Scientist: The target is methylmalonyl-CoA mutase from an unclassified Chloroflexota bacterium, possibly just one domain of it: MSDKHSAKTRILFSADETGHSMGYHVIASALTEAGLEVVLAGPQIPREIAEAAIQEDVDIIAYRIMAAHAPTVVSRLLATLKARGAEDIPIVVGGALLPPEVEQLKAMGISGIFPTGSPLPAVVQYFRDLSMKMPEKVGPPGA

The starting minibinder is: SSKEKIAEFIEKLIKSGKLSEESIKLLYKIKKLIEEVDEEEAEKYEKFAEVIMEKLNSPEYNEEIRENIEEYLEIFYVSIVMYLELMNQ

Predicted structure:
């Protein structure tokens, strides 16, 4: 083994629409300060999210859903990731989630669910805990 | 209003000549359903529709972008239907 660098856990932070950008950047900044790497994506459908997650070699997908029916888009994302052999990438869901949508997401196996108004420290801690459960990565030297 | 902007958006999509017949039928369904949605919810859908318009106007418009737009329209339709069904419970 030549050189050991602990590469940061990489999060694809995606969304279904372009509005409400302040909350988006506040969360991304807090995650970065916690030692996580955030790839901010523009608005994407599930197929685009799966492509980006594979291309960027991300460890976690964070999906901010403000308008779409969350069980629909998360179900499509899960199916697409499975079809591409990337079903092990955990998905954290946030946004303007209605109570029936939250219950459906739980039934689909989504454990990281953060409706609008969730405390920022709880969100950050969830990502930190998730990152600690992941296998350590060895990054390139000097990167 | 957001409903008026969404209606204008739908007309532009229909008139674009870039979408399948099935998507045009879906757009007419969305146009009808959006009239039943309150203005606060319509504001969310307006922001969603803006994403679709950006893709439609892409200088690199191609078949993959068209397919993405059509999938966005399916999601848009389902989202309105599910919202209205919840409101009728």
């Amino acid at each position: 083994m030549s050189d050991k660098h602990s590469a940061k856990t990489r999060i694809l932070f995606s969304a279904d629409e372009t509005g409400h950008s302040m909350g988006y950047h506040v969360i991304a900044s807090a995650l970065t300060e916690a030692g996580l790497e955030v790839v901010l994506a523009g608005p994407q459908i599930p197929r685009e999210i799966a492509e980006a997650a594979i291309q960027e070699d991300v460890d976690i997908i964070a999906y901010r859903i403000m308008a779409a029916h969350a069980p629909t888009v998360v179900s499509r994302l899960l199916a697409t990731l499975k079809a591409r052999g990337a079903e092990d990438i955990p998905i954290v869901v946030g946004g303007a989630l209605l109570p029936p949508e939250v219950e459906q997401l739980k039934a689909m196996g989504i454990s990281g669910i953060f409706p609008t108004g969730s405390p920022l420290p709880a969100v950050v801690q969830y990502f930190r805990d998730l990152s600690m459960k992941m296998p350590e990565k060895v990054g390139p030297p000097g990167a | 209003s957001s409903k008026e902007k969404i209606a204008e958006f739908i007309e532009k999509l229909i008139k674009s000549g870039k979408l399948s017949e099935e998507s045009i039928k879906l757009l007419y369904k969305i146009k009808k359903l959006i009239e039943e949605v309150d203005e606060e919810e319509a504001e969310k859908y307006e922001k969603f529709a803006e994403v679709i318009m950006e893709k439609l106007n892409s200088p690199e418009y191609n078949e993959e972008i068209r397919e993405n737009i059509e999938e966005y329209l399916e999601i848009f339709y389902v989202s309105i239907v599910m919202y209205l069904e919840l409101m009728n419970q």

All the structures and binding changes here are a computer model's predictions, not experimental observations.

Scientist: Would the E50H variant be a stronger or a weaker candidate for binding the target?

Colleague: Neither; it is predicted to be equivalent. Glu50, in the binder's third helix, only grazes the target's Thr18, and histidine does the same. The binder's Tyr72 picks up a hydrogen bond to the backbone of target Pro43, with no evident benefit. The starting design remains the parent sequence.

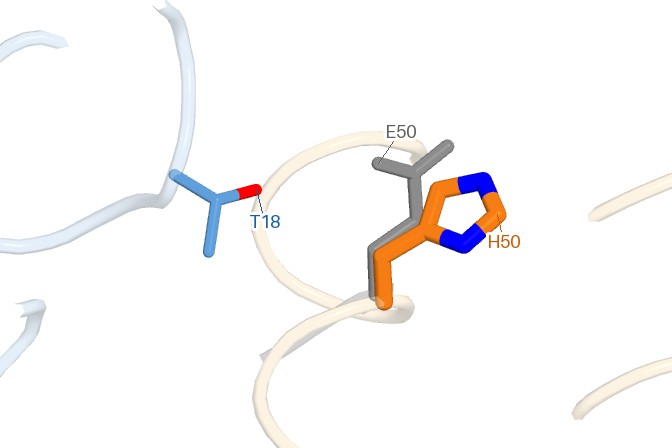
E50H beside target Thr18, with the old side chain in gray, the new one in orange and target residues in blue. The close-ups each come from a single predicted structure, whose polar contacts are dashed; the text follows the consensus of the predictions, so the two can differ.

Scientist: Is the E71K+E74N variant a stronger binder than the parent sequence?

Colleague: No, it is predicted to be far weaker, and the model cannot place it reliably. Both positions are in the binder's fourth helix. Glu71 rests against target Ile45 and forms salt bridges with target Arg47 and Arg76, while Glu74 also pairs with Arg76. Removing these negative charges and putting a positive one near the arginines probably turns attraction into repulsion, though this variant cannot separate the mutations. Neither is kept.

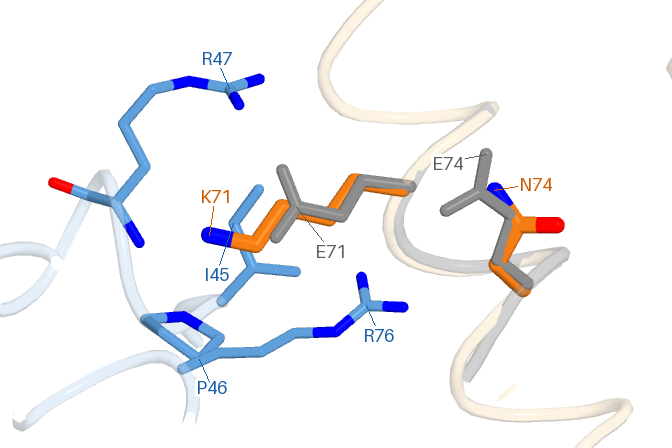
E71K+E74N laid onto the parent's pose, with target Ile45, Pro46, Arg47 and Arg76.

Scientist: Is the effect of Y72L on affinity positive, negative, or null?

Colleague: Null, by the prediction. The binder's Tyr72, in the fourth helix, lies against target Ile45 and hydrogen-bonds to the backbone of Gln44 and Ile45. Leucine keeps the nonpolar contact but cannot make those bonds, and binder Asn68 stops packing against target Glu48. The tyrosine's hydrogen bonds therefore seem dispensable. The parent stays.

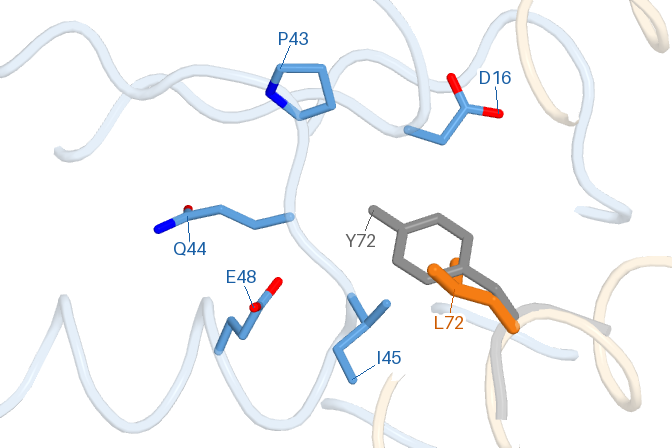
Y72L with target Asp16, Pro43, Gln44, Ile45 and Glu48.

Scientist: How would you tag the E64D variant: better, worse or tie?

Colleague: A predicted tie, so it isn't adopted. Glu64, in the binder's fourth helix, sits near the like-charged Glu51 of the target. The shorter aspartate avoids that encounter and brushes target Arg47, while binder Lys47 gains a contact with target Gly19. The repulsion was presumably mild, as it can be where water screens the charges.

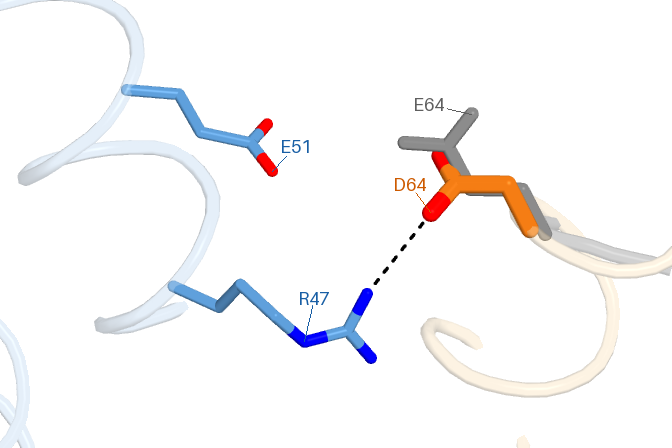
E64D near target Arg47 and Glu51.

Scientist: Would the S79M variant bind the target better or worse than the parent sequence?

Colleague: Far worse, the model predicts, and it finds no trustworthy binding arrangement. Ser79, in the binder's fourth helix, nestles against target Ala68 and His69 and hydrogen-bonds to the His69 backbone. Methionine has no hydroxyl and is much longer, so it likely both loses the bond and crowds that target loop. Serine stays.

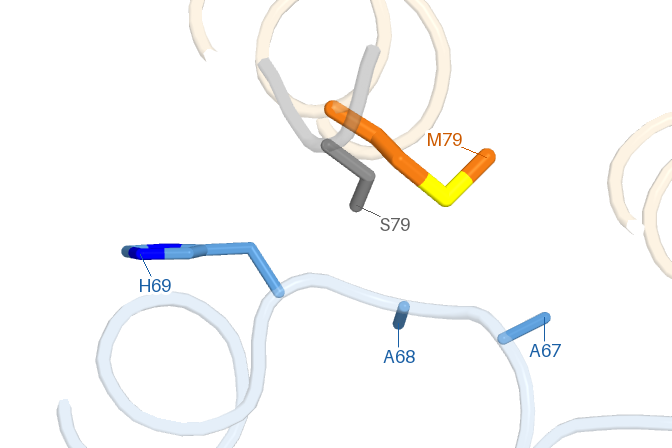
S79M with target Ala67, Ala68 and His69.

Scientist: Does Y83V make a stronger or a weaker candidate?

Colleague: Weaker, according to the prediction, so it is dropped. Tyr83, further along the same binder helix, makes only glancing contact with target Leu98, and valine has no consistent contact at all. So light a touch hardly explains the loss. Valine also favors helices less than many residues do, which may contribute.

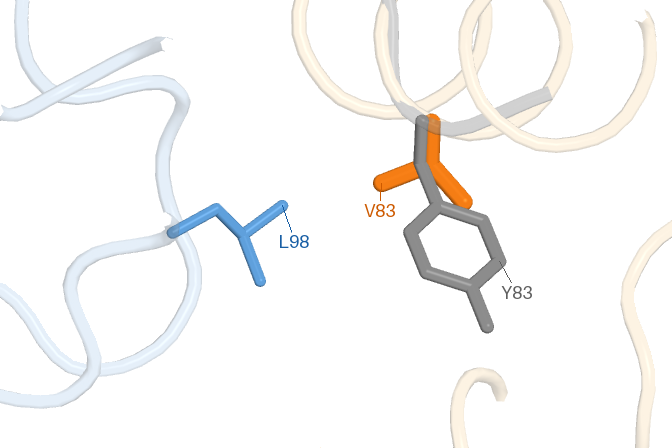
Y83V beside target Leu98.

Scientist: Is K55I+E64S a stronger binder than the parent sequence?

Colleague: No, the prediction is weaker. Lys55, in the binder's third helix, forms a salt bridge with target Glu48, which isoleucine cannot do. Serine at 64 removes the like charge near target Glu51, but neither new residue engages the target. Other binder contacts slip too: Phe48 with target Ala67, Asn68's packing against target Glu48, and Tyr72's bond to target Gln44. Leaving Glu48 without a positive partner is a plausible cause, but the mutations come together, so that is uncertain. The parent is unchanged.

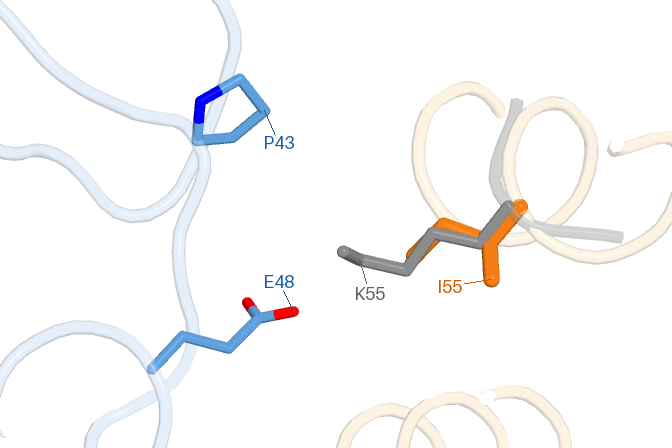
K55I, from the K55I+E64S variant, with target Pro43 and Glu48.

Scientist: Is E71W positive, negative or null for affinity?

Colleague: Strongly negative in the model. Tryptophan at binder position 71 spreads over target Ile45, Pro46, Val73 and Arg76. Binder Ile75 also gains contact with target Ala68, while binder Asn68 stops packing against target Glu48. But the glutamate's salt bridges to target Arg47 and Arg76 are gone, and the extra nonpolar contact apparently cannot replace them. Glu71 stays.

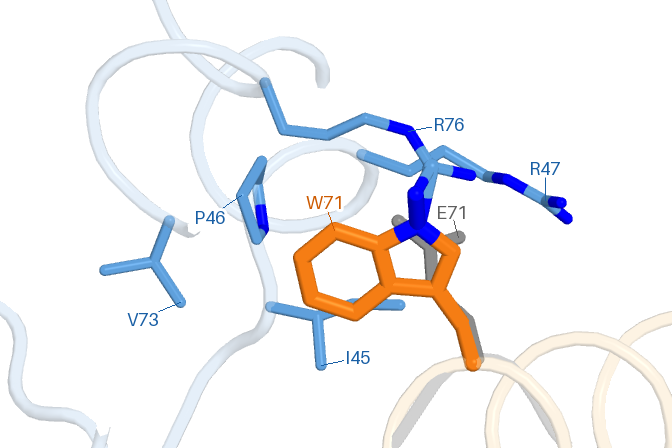
E71W with target Ile45, Pro46, Arg47, Val73 and Arg76.

Scientist: Which tag fits V78I: better, worse or tie?

Colleague: Better, as predicted binding goes. Val78, in the binder's fourth helix, leans on Thr72 in a target helix, and isoleucine keeps that same partner. No new contact accounts for the gain. The extra carbon may fill the space more snugly, and isoleucine suits a helix somewhat better. V78I joins the parent sequence.

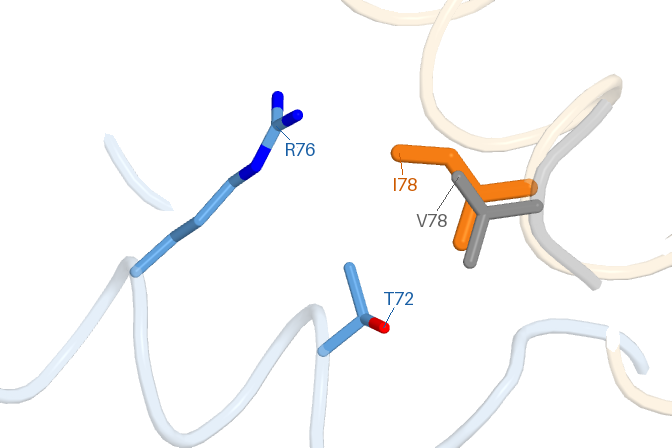
V78I with target Thr72 and Arg76.

Scientist: Would E67D+I75F bind better or worse than that new parent?

Colleague: It is expected to bind far worse. Both are in the binder's fourth helix. Glu67 just reaches target Arg47, and aspartate falls short. Ile75 sits against target Val73, whereas phenylalanine touches Ile45, Pro46, Thr72, Val73 and Arg76. Meanwhile binder Ser79 loses its packing against target His69. The ring may be too bulky and wedge the helix away, although I cannot exclude a cost from E67D. Neither is carried forward.

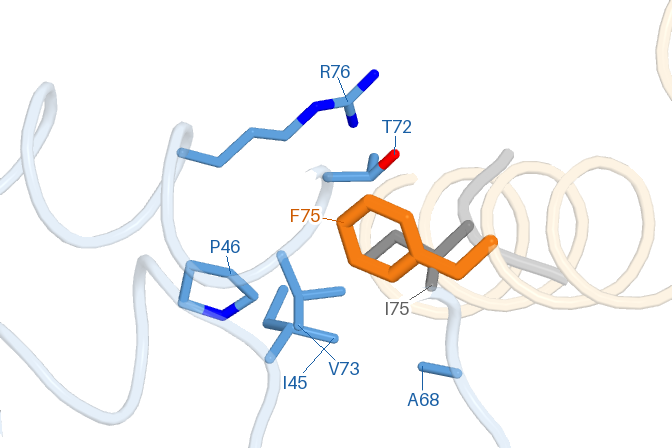
I75F, from the E67D+I75F variant, with target Ile45, Pro46, Ala68, Thr72, Val73 and Arg76.

Scientist: Would E50R be a stronger or a weaker candidate?

Colleague: Neither; the model treats it as equivalent, and the parent stands. Arginine gives up the faint contact that binder Glu50 has with target Thr18. Since histidine and now a full charge reversal make no appreciable difference, this position appears to lie outside the working interface.

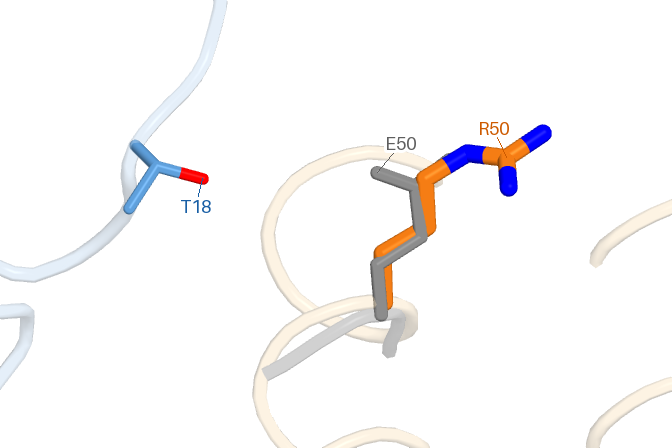
E50R near target Thr18.

Scientist: Is E71K on its own a stronger binder than the parent sequence?

Colleague: No, it is predicted to be far weaker, with no dependable docked structure, and it is discarded. The binder still has Glu74, so changing Glu71 is enough to do the damage. Lysine brings a positive charge to where glutamate paired with target Arg47 and Arg76. Together with the tryptophan result, this suggests that the negative charge itself matters.

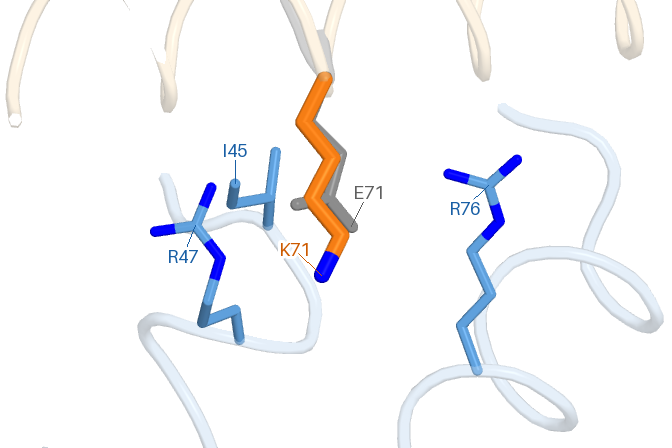
E71K laid onto the parent's pose, with target Ile45, Arg47 and Arg76.

Scientist: What is the effect of E54T+E64H on affinity: positive, negative or null?

Colleague: The computed effect is null. Glu54, in the binder's third helix, skims target Thr18, and threonine loses that contact. Histidine at 64 replaces the like charge near target Glu51 and lightly touches both Glu51 and Arg47. Binder Glu67 gains a hydrogen bond involving the backbone with target Arg47. Both mutated positions look peripheral, unless their effects cancel. The parent stays as it is.

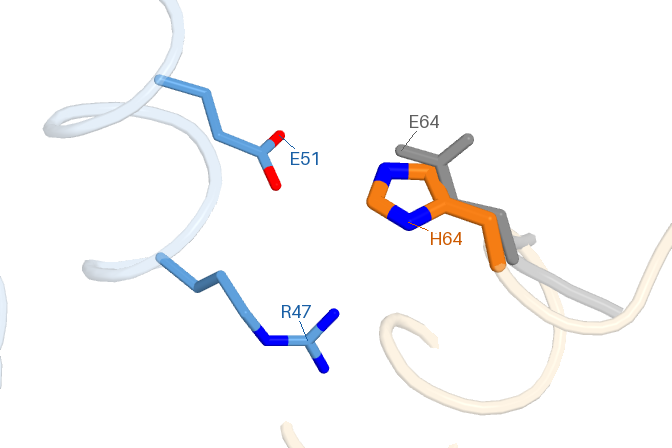
E64H, from the E54T+E64H variant, near target Arg47 and Glu51.

Scientist: And the tag for Y72R: better, worse or tie?

Colleague: Better, in the prediction. Arginine at binder position 72 still lies against target Ile45, trades the tyrosine's hydrogen bonds to the Gln44 and Ile45 backbone for one to the Pro43 backbone, and forms a salt bridge with target Glu48. Binder Lys55 gives up its own bridge to Glu48, binder Asn68 loses its contacts with target Ile45 and Arg47, and binder Tyr83 settles against target Leu98. Leucine offered only the nonpolar contact and tied, so the gain plausibly comes from combining a greasy stem with a charged tip. Y72R enters the parent sequence.

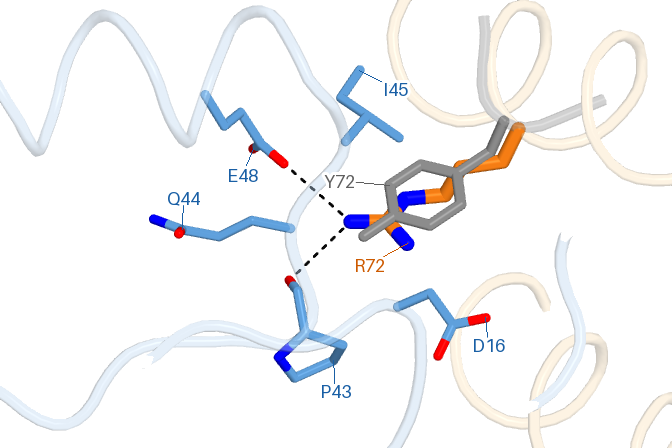
Y72R with target Asp16, Pro43, Gln44, Ile45 and Glu48.

Scientist: Would M82A bind better or worse than the parent sequence?

Colleague: Neither; predicted binding is about the same. Met82, in the binder's fourth helix, contacts target His69, and alanine still manages that. Binder Val51 gains contact with target Thr18, while binder Tyr83 eases off target Leu98. Most of the methionine side chain seems to add little, but with no gain the parent keeps it.

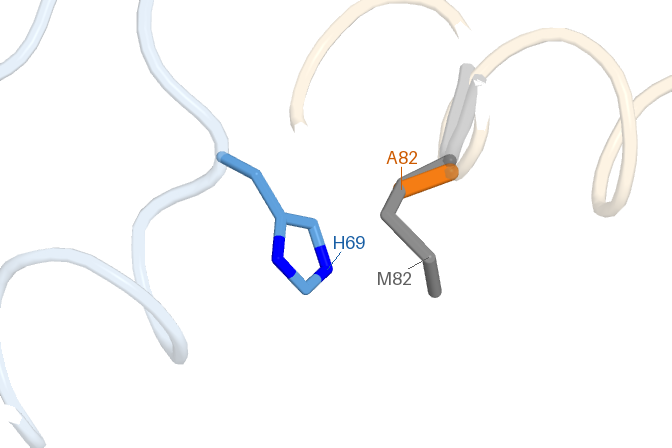
M82A beside target His69.

Scientist: Would E41R+F48Y be a stronger or a weaker candidate?

Colleague: Stronger, the model suggests. Both are in the binder's third helix. Glu41 has no lasting contact with the target, while arginine just reaches target Ala67 and Leu98. Tyrosine at 48 lies against target Asp16 and Ala67, as phenylalanine did. Its hydroxyl might suit the polar surroundings of Asp16, but the contacts don't clearly explain the gain, and neither mutation can take sole credit. Both are carried forward.

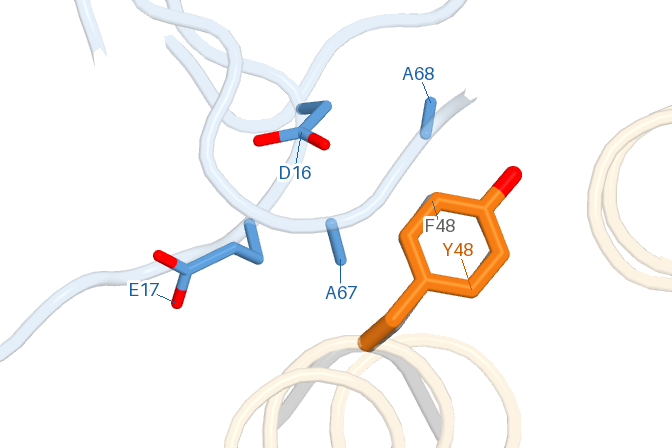
F48Y, from the E41R+F48Y variant, with target Asp16, Glu17, Ala67 and Ala68.

Scientist: Which design comes out best overall?

Colleague: The one carrying E41R+F48Y+Y72R+V78I. It is predicted to bind far better than the starting design, with a confidently modelled interface. Its sequence is: SSKEKIAEFIEKLIKSGKLSEESIKLLYKIKKLIEEVDEERAEKYEKYAEVIMEKLNSPEYNEEIRENIEERLEIFYISIVMYLELMNQ

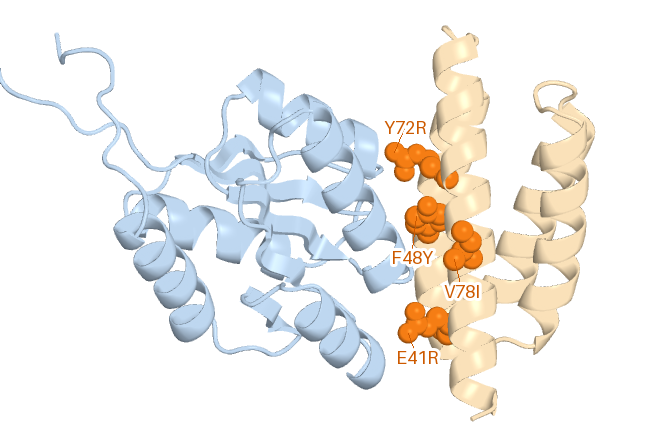
The whole final complex, with the target in pale blue, the binder in pale orange and the side chains that differ from the start as orange spheres.

Scientist: So what does this target want from a binder?

Colleague: The predictions favor a fourth helix that matches the target's charges. Binder position 71 wants glutamate, facing the target's Arg47 and Arg76. In the final model it pairs with Arg47, while binder Glu74 pairs with Arg76. Position 72 does best with arginine, which covers target Ile45 and reaches Glu48.

Further along that helix, fit seems to matter more than bulk. The predictions favor isoleucine at 75 against target Val73, isoleucine at 78 against target Thr72, and a small hydrogen-bonding serine at 79 against the target's His69 loop. Binder Tyr83 is worth keeping near target Leu98, where binder Leu86 also packs. On the third helix, an aromatic residue at 48 covers target Asp16 and Ala67, and Tyr48 is favored in combination with Arg41. Binder positions 50, 54, 64 and 82 look tolerant, though they offer no clear gain.

The predictions argue against lysine or tryptophan at 71, methionine at 79 and valine at 83. Less certainly, they also warn against a large ring at 75 and against leaving target Glu48 without a positive partner.